Engineer: The target is profilin, an actin-binding protein, from Dimargaritaceae: MSWQAWADNVTSSGFKQGAIYGQQGGCWAASGGLDLKGNEHANLVAAFRDASGVRGQGLWVNGVKYIALQCDSECLMGRKGDTGVICIKTKQAILIGVYDASLQAGEANKRLTNIAASLSATGY

The starting binder is this nanobody: QVQLQESGGGLVQAGGSLRLSCAASGNISSIVFTGWYRQAPGKEREFVAGIYLDFIMYADSVKGRFTISRDNAKNTVYLQMNSLKPEDTAVYYCAALEDGRRRLYWGQGTQVTVSS

Co-folded model of the target and the binder:
């Protein structure tokens, strides 16, 4: 399965935007126009280790500020109005999904978790 | 709860073939990923082959020699292992990922021994 196929699985699962980034940098693939801007990648990596920054300054993805909700060492969730974002890290990657009101936050988390866990199952 | 039962392991000479089976029972509708893993003595468990929805994946070390397939009527995933080498000797585990879960559920394992 190509990296683009992994990113497309995110959008096929009901997300409006999806992407796979390497933890050390670089977009491995994206779907729906997701593109991390400026320091957003570095801030996501830091937030998995210590979420205090994103809780204070917001979770920024693709130039959009989300209010941080649930954040732990593996999963970062944010909300902006009726939209939201979920970022899940694996051993080597960060999966990102942006969703709208058509998908509830709990269901979005479950769907991205399935994709991330399946990628982790292959060693990434 | 999903239950996984591996079968088909055994002793085989180098160059030979084996087919492993992983039969799933219980709450099988929740399975989103099924895969094969192996662990040789003194080594970490490693991914061999897997199916995520309709996508098939292989570790580089087995591409062209091993084939994963699924029989939905029997709720069974197979690993056809051809051109076996002594370095393929390991305990082979079937594993499944349930919908919404982050951890794999593991079978008990089946021993594959390839003699030179």
């Amino acid at each position: 399965m190509s990296w683009q196929a992994w990113a497309d699985n995110v959008t096929s699962s009901g997300f409006k935007q999806g992407a796979i980034y390497g933890q050390q940098g670089g977009c491995w693939a994206a779907s729906g126009g997701l593109d991390l801007k400026g320091n957003e990648h570095a801030n996501l990596v830091a937030a998995f280790r210590d979420a205090s920054g994103v809780r204070g300054q917001g979770l920024w993805v693709n130039g959009v500020k989300y209010i941080a909700l649930q954040c732990d060492s593996e999963c970062l969730m944010g909300r902006k109005g009726d939209t939201g974002v979920i970022c899940i890290k694996t051993k080597q990657a960060i999966l990102i999904g942006v969703y709208d009101a058509s998908l509830q936050a709990g269901e979005a988390n479950k769907r991205l978790t399935n994709i991330a866990a399946s990628l982790s199952a292959t060693g990434y | 709860q999903v239950q996984l039962q591996e079968s088909g392991g055994g002793l085989v000479q180098a160059g030979g073939s084996l087919r492993l089976s992983c039969a799933a029972s219980g709450n099988i509708s929740s399975i989103v990923f099924t895969g094969w893993y192996r662990q040789a003595p003194g080594k970490e468990r490693e991914f061999v082959a897997g199916i995520y929805l309709d996508f098939i994946m292989y570790a580089d070390s087995v591409k062209g020699r091993f084939t994963i397939s699924r029989d939905n009527a029997k709720n069974t995933v197979y690993l056809q292992m051809n051109s076996l080498k002594p370095e393929d000797t390991a305990v082979y585990y079937c594993a499944a990922l349930e919908d919404g879960r982050r951890r794999l559920y593991w079978g008990q394992g089946t021993q594959v021994t390839v003699s030179s």

How does it sit?

Analyst: The structures and all effects on binding are computed, not measured. Numbering runs sequentially along each chain, without an antibody scheme. The nanobody lies mainly along the target's helix from Lys110 to Thr122, using all three CDR loops plus framework residues Tyr37 and Phe47. CDR2 also reaches the target's Met1 and Trp6.

Engineer: Each step makes one swap in the incumbent, the best binder so far. What does Leu97Ile do in CDR3, where leucine rests on the target's Ala117 and Ser118?

Analyst: The modelled interface improves, and Ile97 is carried forward. It keeps Ala117 but leaves Ser118, so added contact isn't the explanation. Branching near the backbone may suit this site.

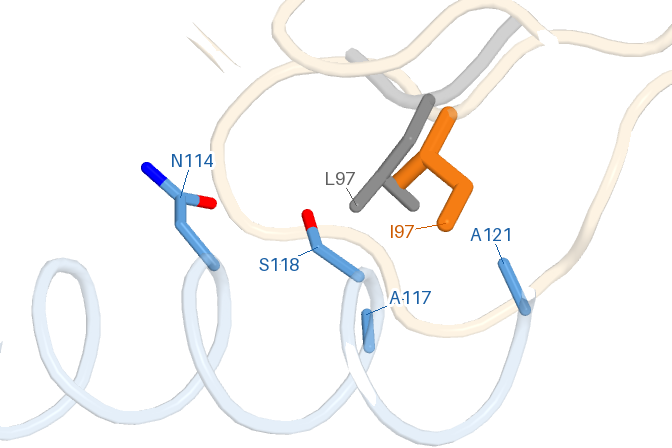
Leu97Ile near the target's Ala117 and Ser118, with the old side chain gray, the new one orange and target residues blue. In every panel, a dashed line is a polar contact in that particular model; the text goes by what most predictions agree on, which may be fewer bonds.

Engineer: And Arg101Asn? That CDR3 arginine only grazes the target's Thr113, Asn114 and Ala117.

Analyst: It is predicted to impair binding, so arginine stays. Asparagine is just as peripheral, and the contacts don't account for the loss.

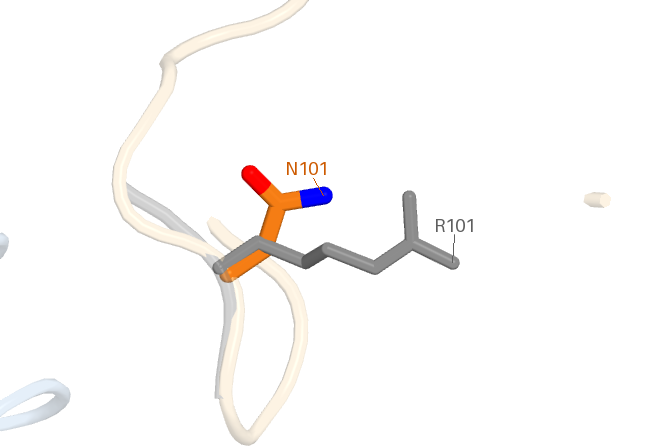
Arg101Asn, with no target residue close enough to draw.

Engineer: In CDR1, Phe33 lies against the target's Ser118 and Ala121. What about Phe33Met?

Analyst: The modelled interface deteriorates. Methionine reaches the same residues, but a flat, rigid ring probably covers these small side chains better.

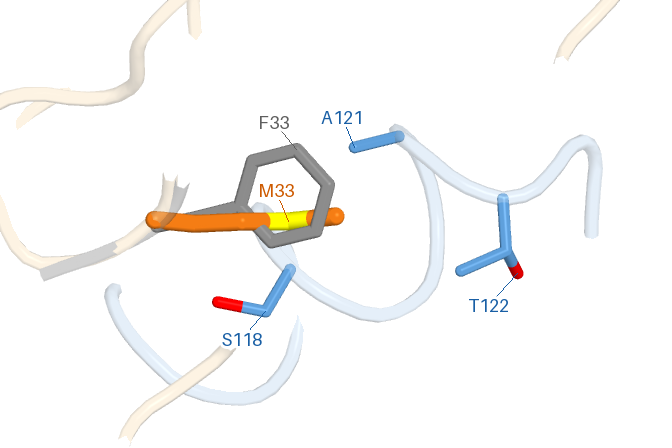
Phe33Met beside the target's Ser118, Ala121 and Thr122.

Engineer: Tyr52, in CDR2, meets the target's Ile115 and Ser118. How does Tyr52Val fare?

Analyst: Predicted binding is greatly impaired. Valine touches the target's Trp6 and Ser118 but loses Ile115. It is probably too small to fill the ring's space.

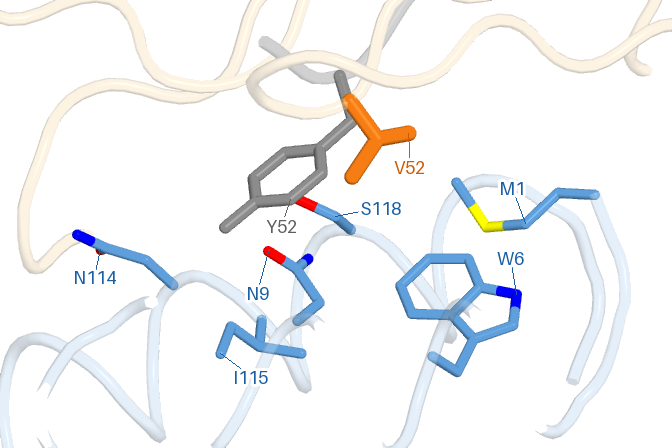
Tyr52Val among the target's Trp6, Ile115 and Ser118.

Engineer: What happens with Gly100Tyr? This CDR3 glycine hydrogen-bonds through its backbone to the target's Asn114.

Analyst: The modelled interface deteriorates sharply, and glycine stays. Tyrosine keeps that bond, adds one to the target's Asn109, and leans on Asn109, Lys110 and Thr113. The binder's Tyr52 gains contacts too. None of that explains a loss, but the loop may need a backbone shape that favors glycine.

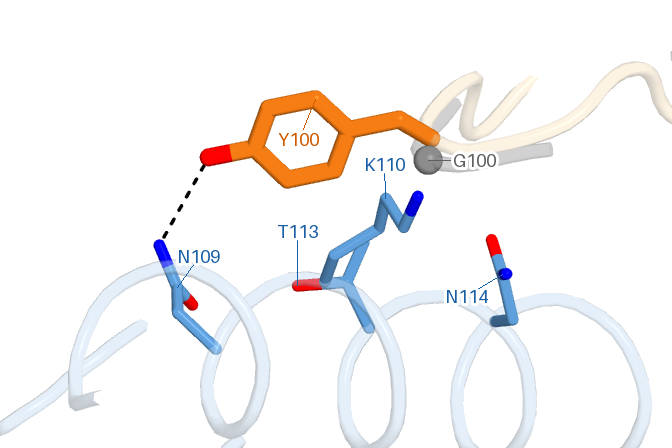
Gly100Tyr with the target's Asn109, Lys110, Thr113 and Asn114.

Engineer: Back to the tyrosine on the target's Ile115 and Ser118: Tyr52Leu?

Analyst: This swap is predicted to impair binding. Leucine holds both partners. Elsewhere the binder's Phe55 and Leu104 gain contacts, while its Met57 loses the target's Thr122. Leucine costs less than valine, which suggests that bulk helps and the aromatic ring fits best.

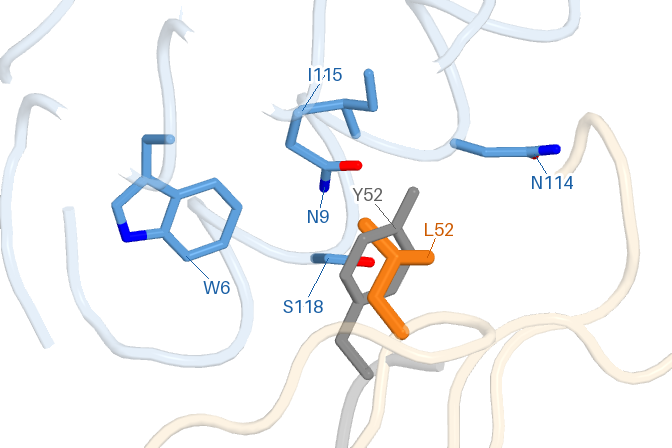
Tyr52Leu near the target's Trp6, Ile115 and Ser118.

Engineer: Phe55, also in CDR2, touches the target's Met1. What comes of Phe55Met?

Analyst: Predicted binding improves, giving a new incumbent. Methionine keeps Met1 and extends to the target's Ala5, Trp6 and Asn9, while the binder's Tyr52 picks up the target's Asn114. A flexible chain seems to follow this N-terminal helix better than a ring.

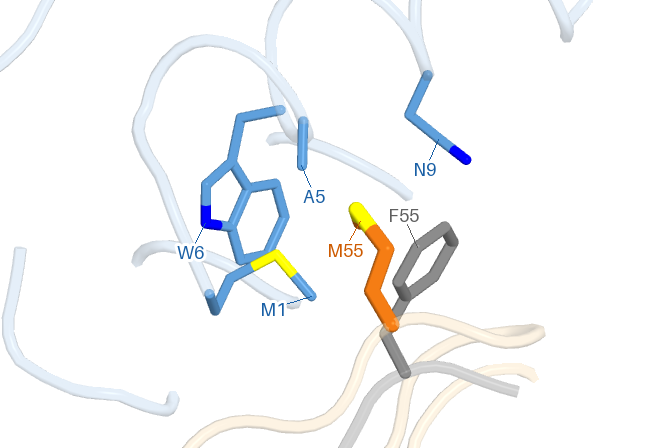
Phe55Met alongside the target's Met1, Ala5, Trp6 and Asn9.

Engineer: Nearby, the binder's Met57 spans the target's Met1, Trp6 and Thr122. And Met57Trp?

Analyst: Here the modelled interface deteriorates. Tryptophan has the same partners, so its bulk brings nothing new and may fit awkwardly between the helices.

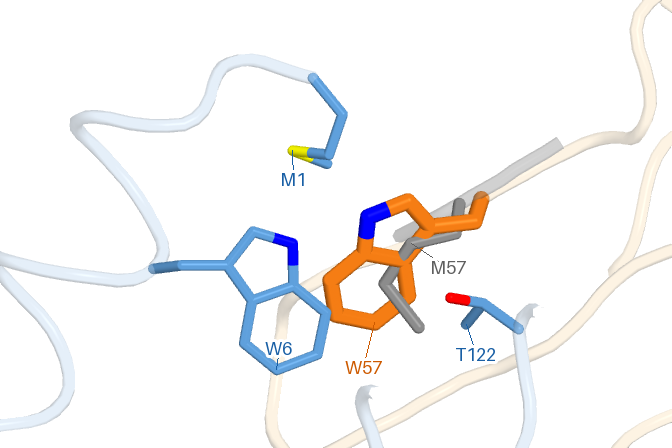
Met57Trp between the target's Met1, Trp6 and Thr122.

Engineer: Asp99 in CDR3 lies against the target's Lys110, forms a salt bridge with it, and hydrogen-bonds to Asn114. What does Asp99Thr do?

Analyst: It is predicted to improve binding and joins the incumbent. Threonine gives up Lys110 entirely but keeps the Asn114 bond. Exposed salt bridges often contribute little, and a neutral hydroxyl may be cheaper to pull out of water than a carboxylate.

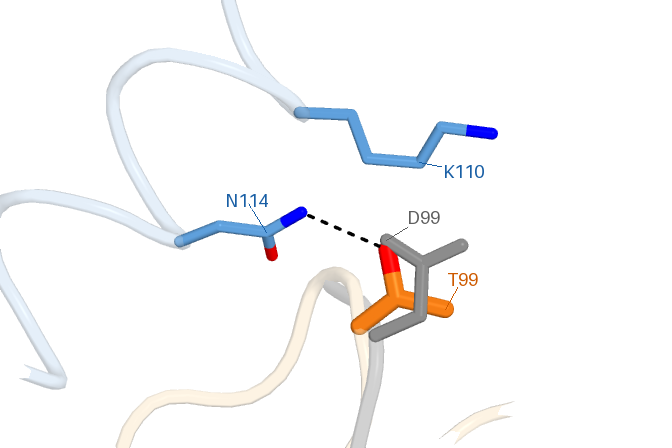
Asp99Thr with the target's Lys110 and Asn114.

Engineer: The binder's Phe33 now covers the target's Thr122 as well as Ser118 and Ala121. What about Phe33Ile?

Analyst: Predicted binding is severely impaired. The variant has no reliable placement on the target, so its contacts can't be read. Together with the methionine result, this suggests the ring is an anchor.

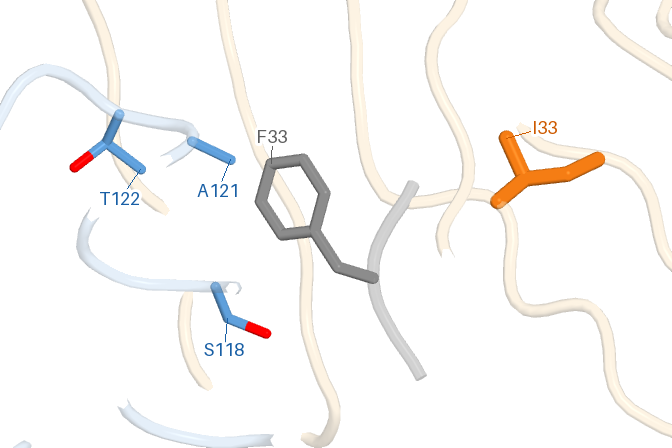
Phe33Ile laid onto the earlier design's pose, by the target's Ser118, Ala121 and Thr122.

Engineer: How about Ile97Thr, where the isoleucine sits on the target's Ala117?

Analyst: The modelled interface improves, and Thr97 is kept. It still meets Ala117. The binder's Tyr52 trades the target's Asn114 for packing and a hydrogen bond with Asn9, and the binder's Arg102 gains a bond to the backbone of the target's Lys89. Threonine branches like isoleucine but is smaller, which may let its neighbors settle.

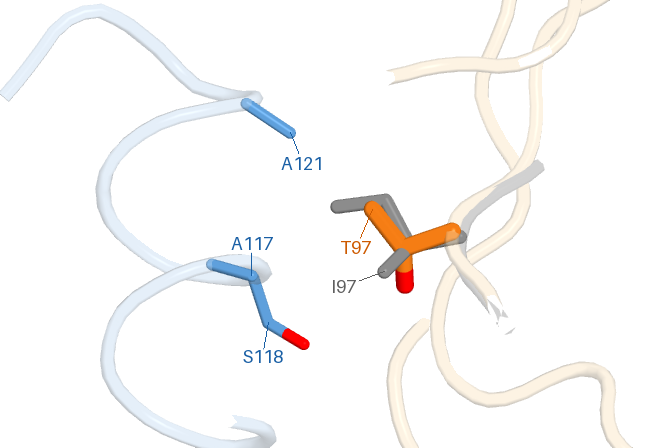
Ile97Thr near the target's Ala117, Ser118 and Ala121.

Engineer: Val32 in CDR1 presses on the target's Asn114. What follows from Val32Leu?

Analyst: A large deterioration in the modelled interface. Leucine still touches Asn114, but the binder's Tyr52 loses its packing and hydrogen bond with the target's Asn9. The bigger side chain may push the binder out of position.

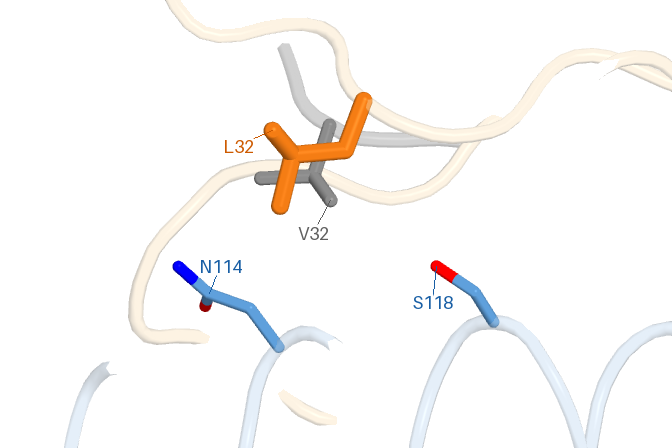
Val32Leu beside the target's Asn114 and Ser118.

Engineer: And Leu53Thr, at a CDR2 leucine that just brushes the target's Asn9?

Analyst: Predicted binding is essentially unchanged, so the incumbent keeps leucine. Threonine is equally distant, and this position probably contributes little.

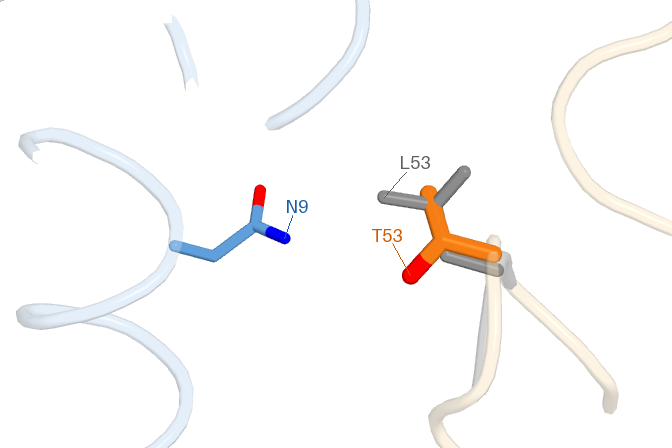
Leu53Thr near the target's Asn9.

Engineer: What about Gly100Asp, at the glycine whose backbone bonds to the target's Asn114?

Analyst: It is predicted to impair binding heavily, and no trustworthy pose emerges. Tyrosine and aspartate differ widely, yet both cost a great deal, so having no side chain is probably what matters.

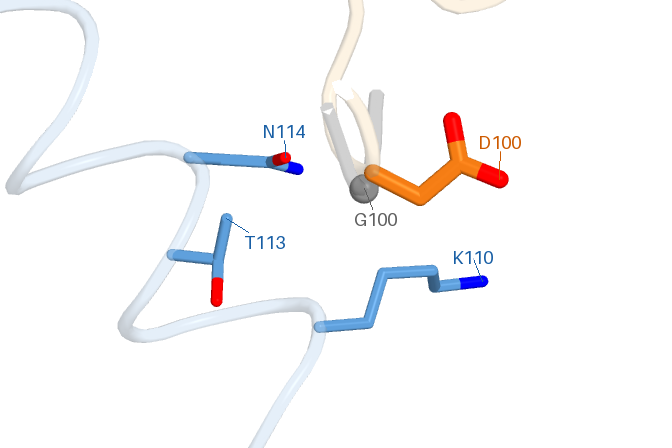
Gly100Asp laid onto the earlier design's pose, by the target's Lys110, Thr113 and Asn114.

Engineer: Returning to the valine against the target's Asn114, how does Val32Ile do?

Analyst: The modelled interface deteriorates markedly. Isoleucine keeps Asn114, but the binder's Tyr52 loses its hold on the target's Asn9, and the binder's Thr97 comes off the target's Ala117. Preserving valine's branching doesn't help, so even one extra carbon appears too much.

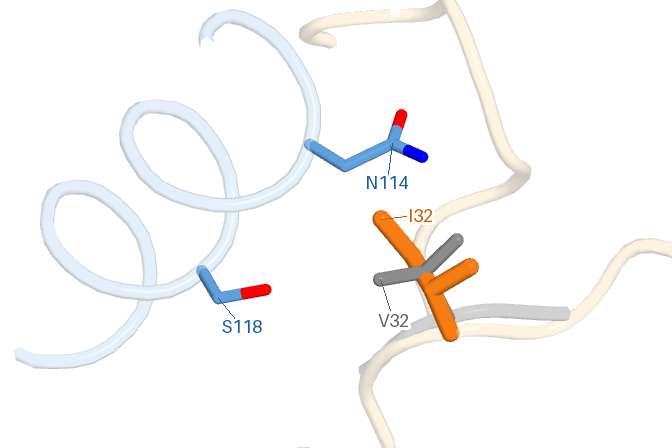
Val32Ile next to the target's Asn114 and Ser118.

Engineer: Arg102 in CDR3 forms a salt bridge with the target's Glu74, hydrogen-bonds to Ser120 and the Lys89 backbone, and lies across Thr113 and Ala117. What does Arg102Leu do?

Analyst: Binding is predicted to be impaired, so arginine remains. Leucine preserves the packing on Thr113 and Ala117 but can make none of the polar links, which likely explains the loss.

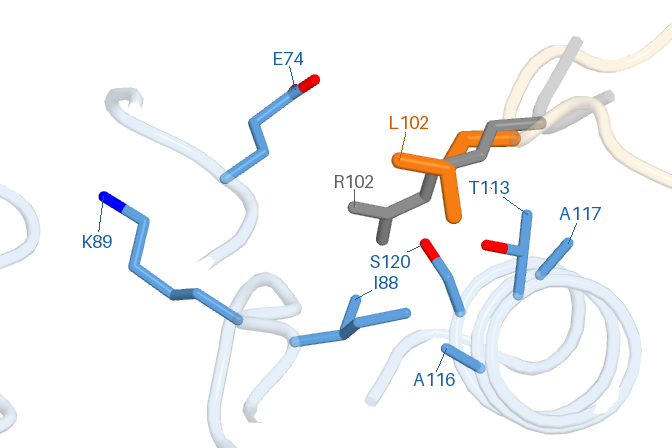
Arg102Leu among the target's Glu74, Lys89, Thr113, Ala117 and Ser120.

Engineer: Which design comes out best overall?

Analyst: The one carrying Phe55Met, Leu97Thr (by way of isoleucine) and Asp99Thr. Its interface is modelled with confidence, and it is predicted to bind far better than the start. Its sequence is: QVQLQESGGGLVQAGGSLRLSCAASGNISSIVFTGWYRQAPGKEREFVAGIYLDMIMYADSVKGRFTISRDNAKNTVYLQMNSLKPEDTAVYYCAATETGRRRLYWGQGTQVTVSS

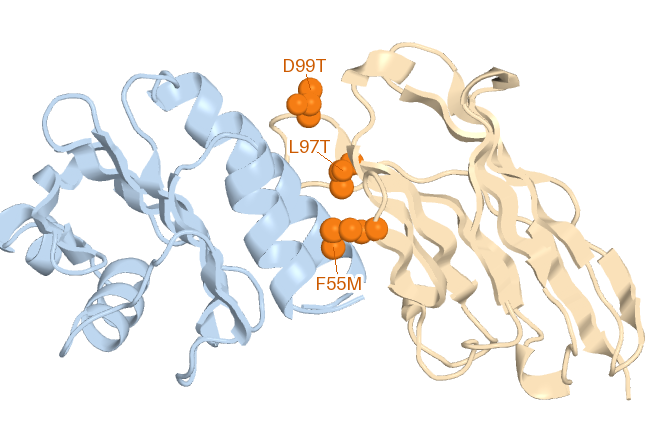
The final complex, with the target pale blue, the binder pale orange and side chains that differ from the start as orange spheres.

Engineer: So what does this target want from a binder?

Analyst: The predictions favor aromatic rings at binder positions 33 and 52: phenylalanine over the target's Ser118, Ala121 and Thr122, and tyrosine linking its Ile115 and Ser118 to Trp6 and Asn9. Flexible methionines at 55 and 57 suit the target's N-terminal patch.

Around the target's Asn114 and Ala117, they favor compact binder residues: Val32, Thr97, Thr99 and Gly100. The binder's Arg102 supplies charge and hydrogen bonds toward the target's Glu74, Lys89 and Ser120. Framework Tyr37 and Phe47 hold the end of the target's helix, though neither is varied.

They disfavor aliphatic replacements at binder positions 33 and 52, extra bulk at 32 or 57, side chains at 100, and trading away the arginines at 101 or 102. The salt bridge to the target's Lys110 appears dispensable, and extra contacts alone don't ensure better predicted binding.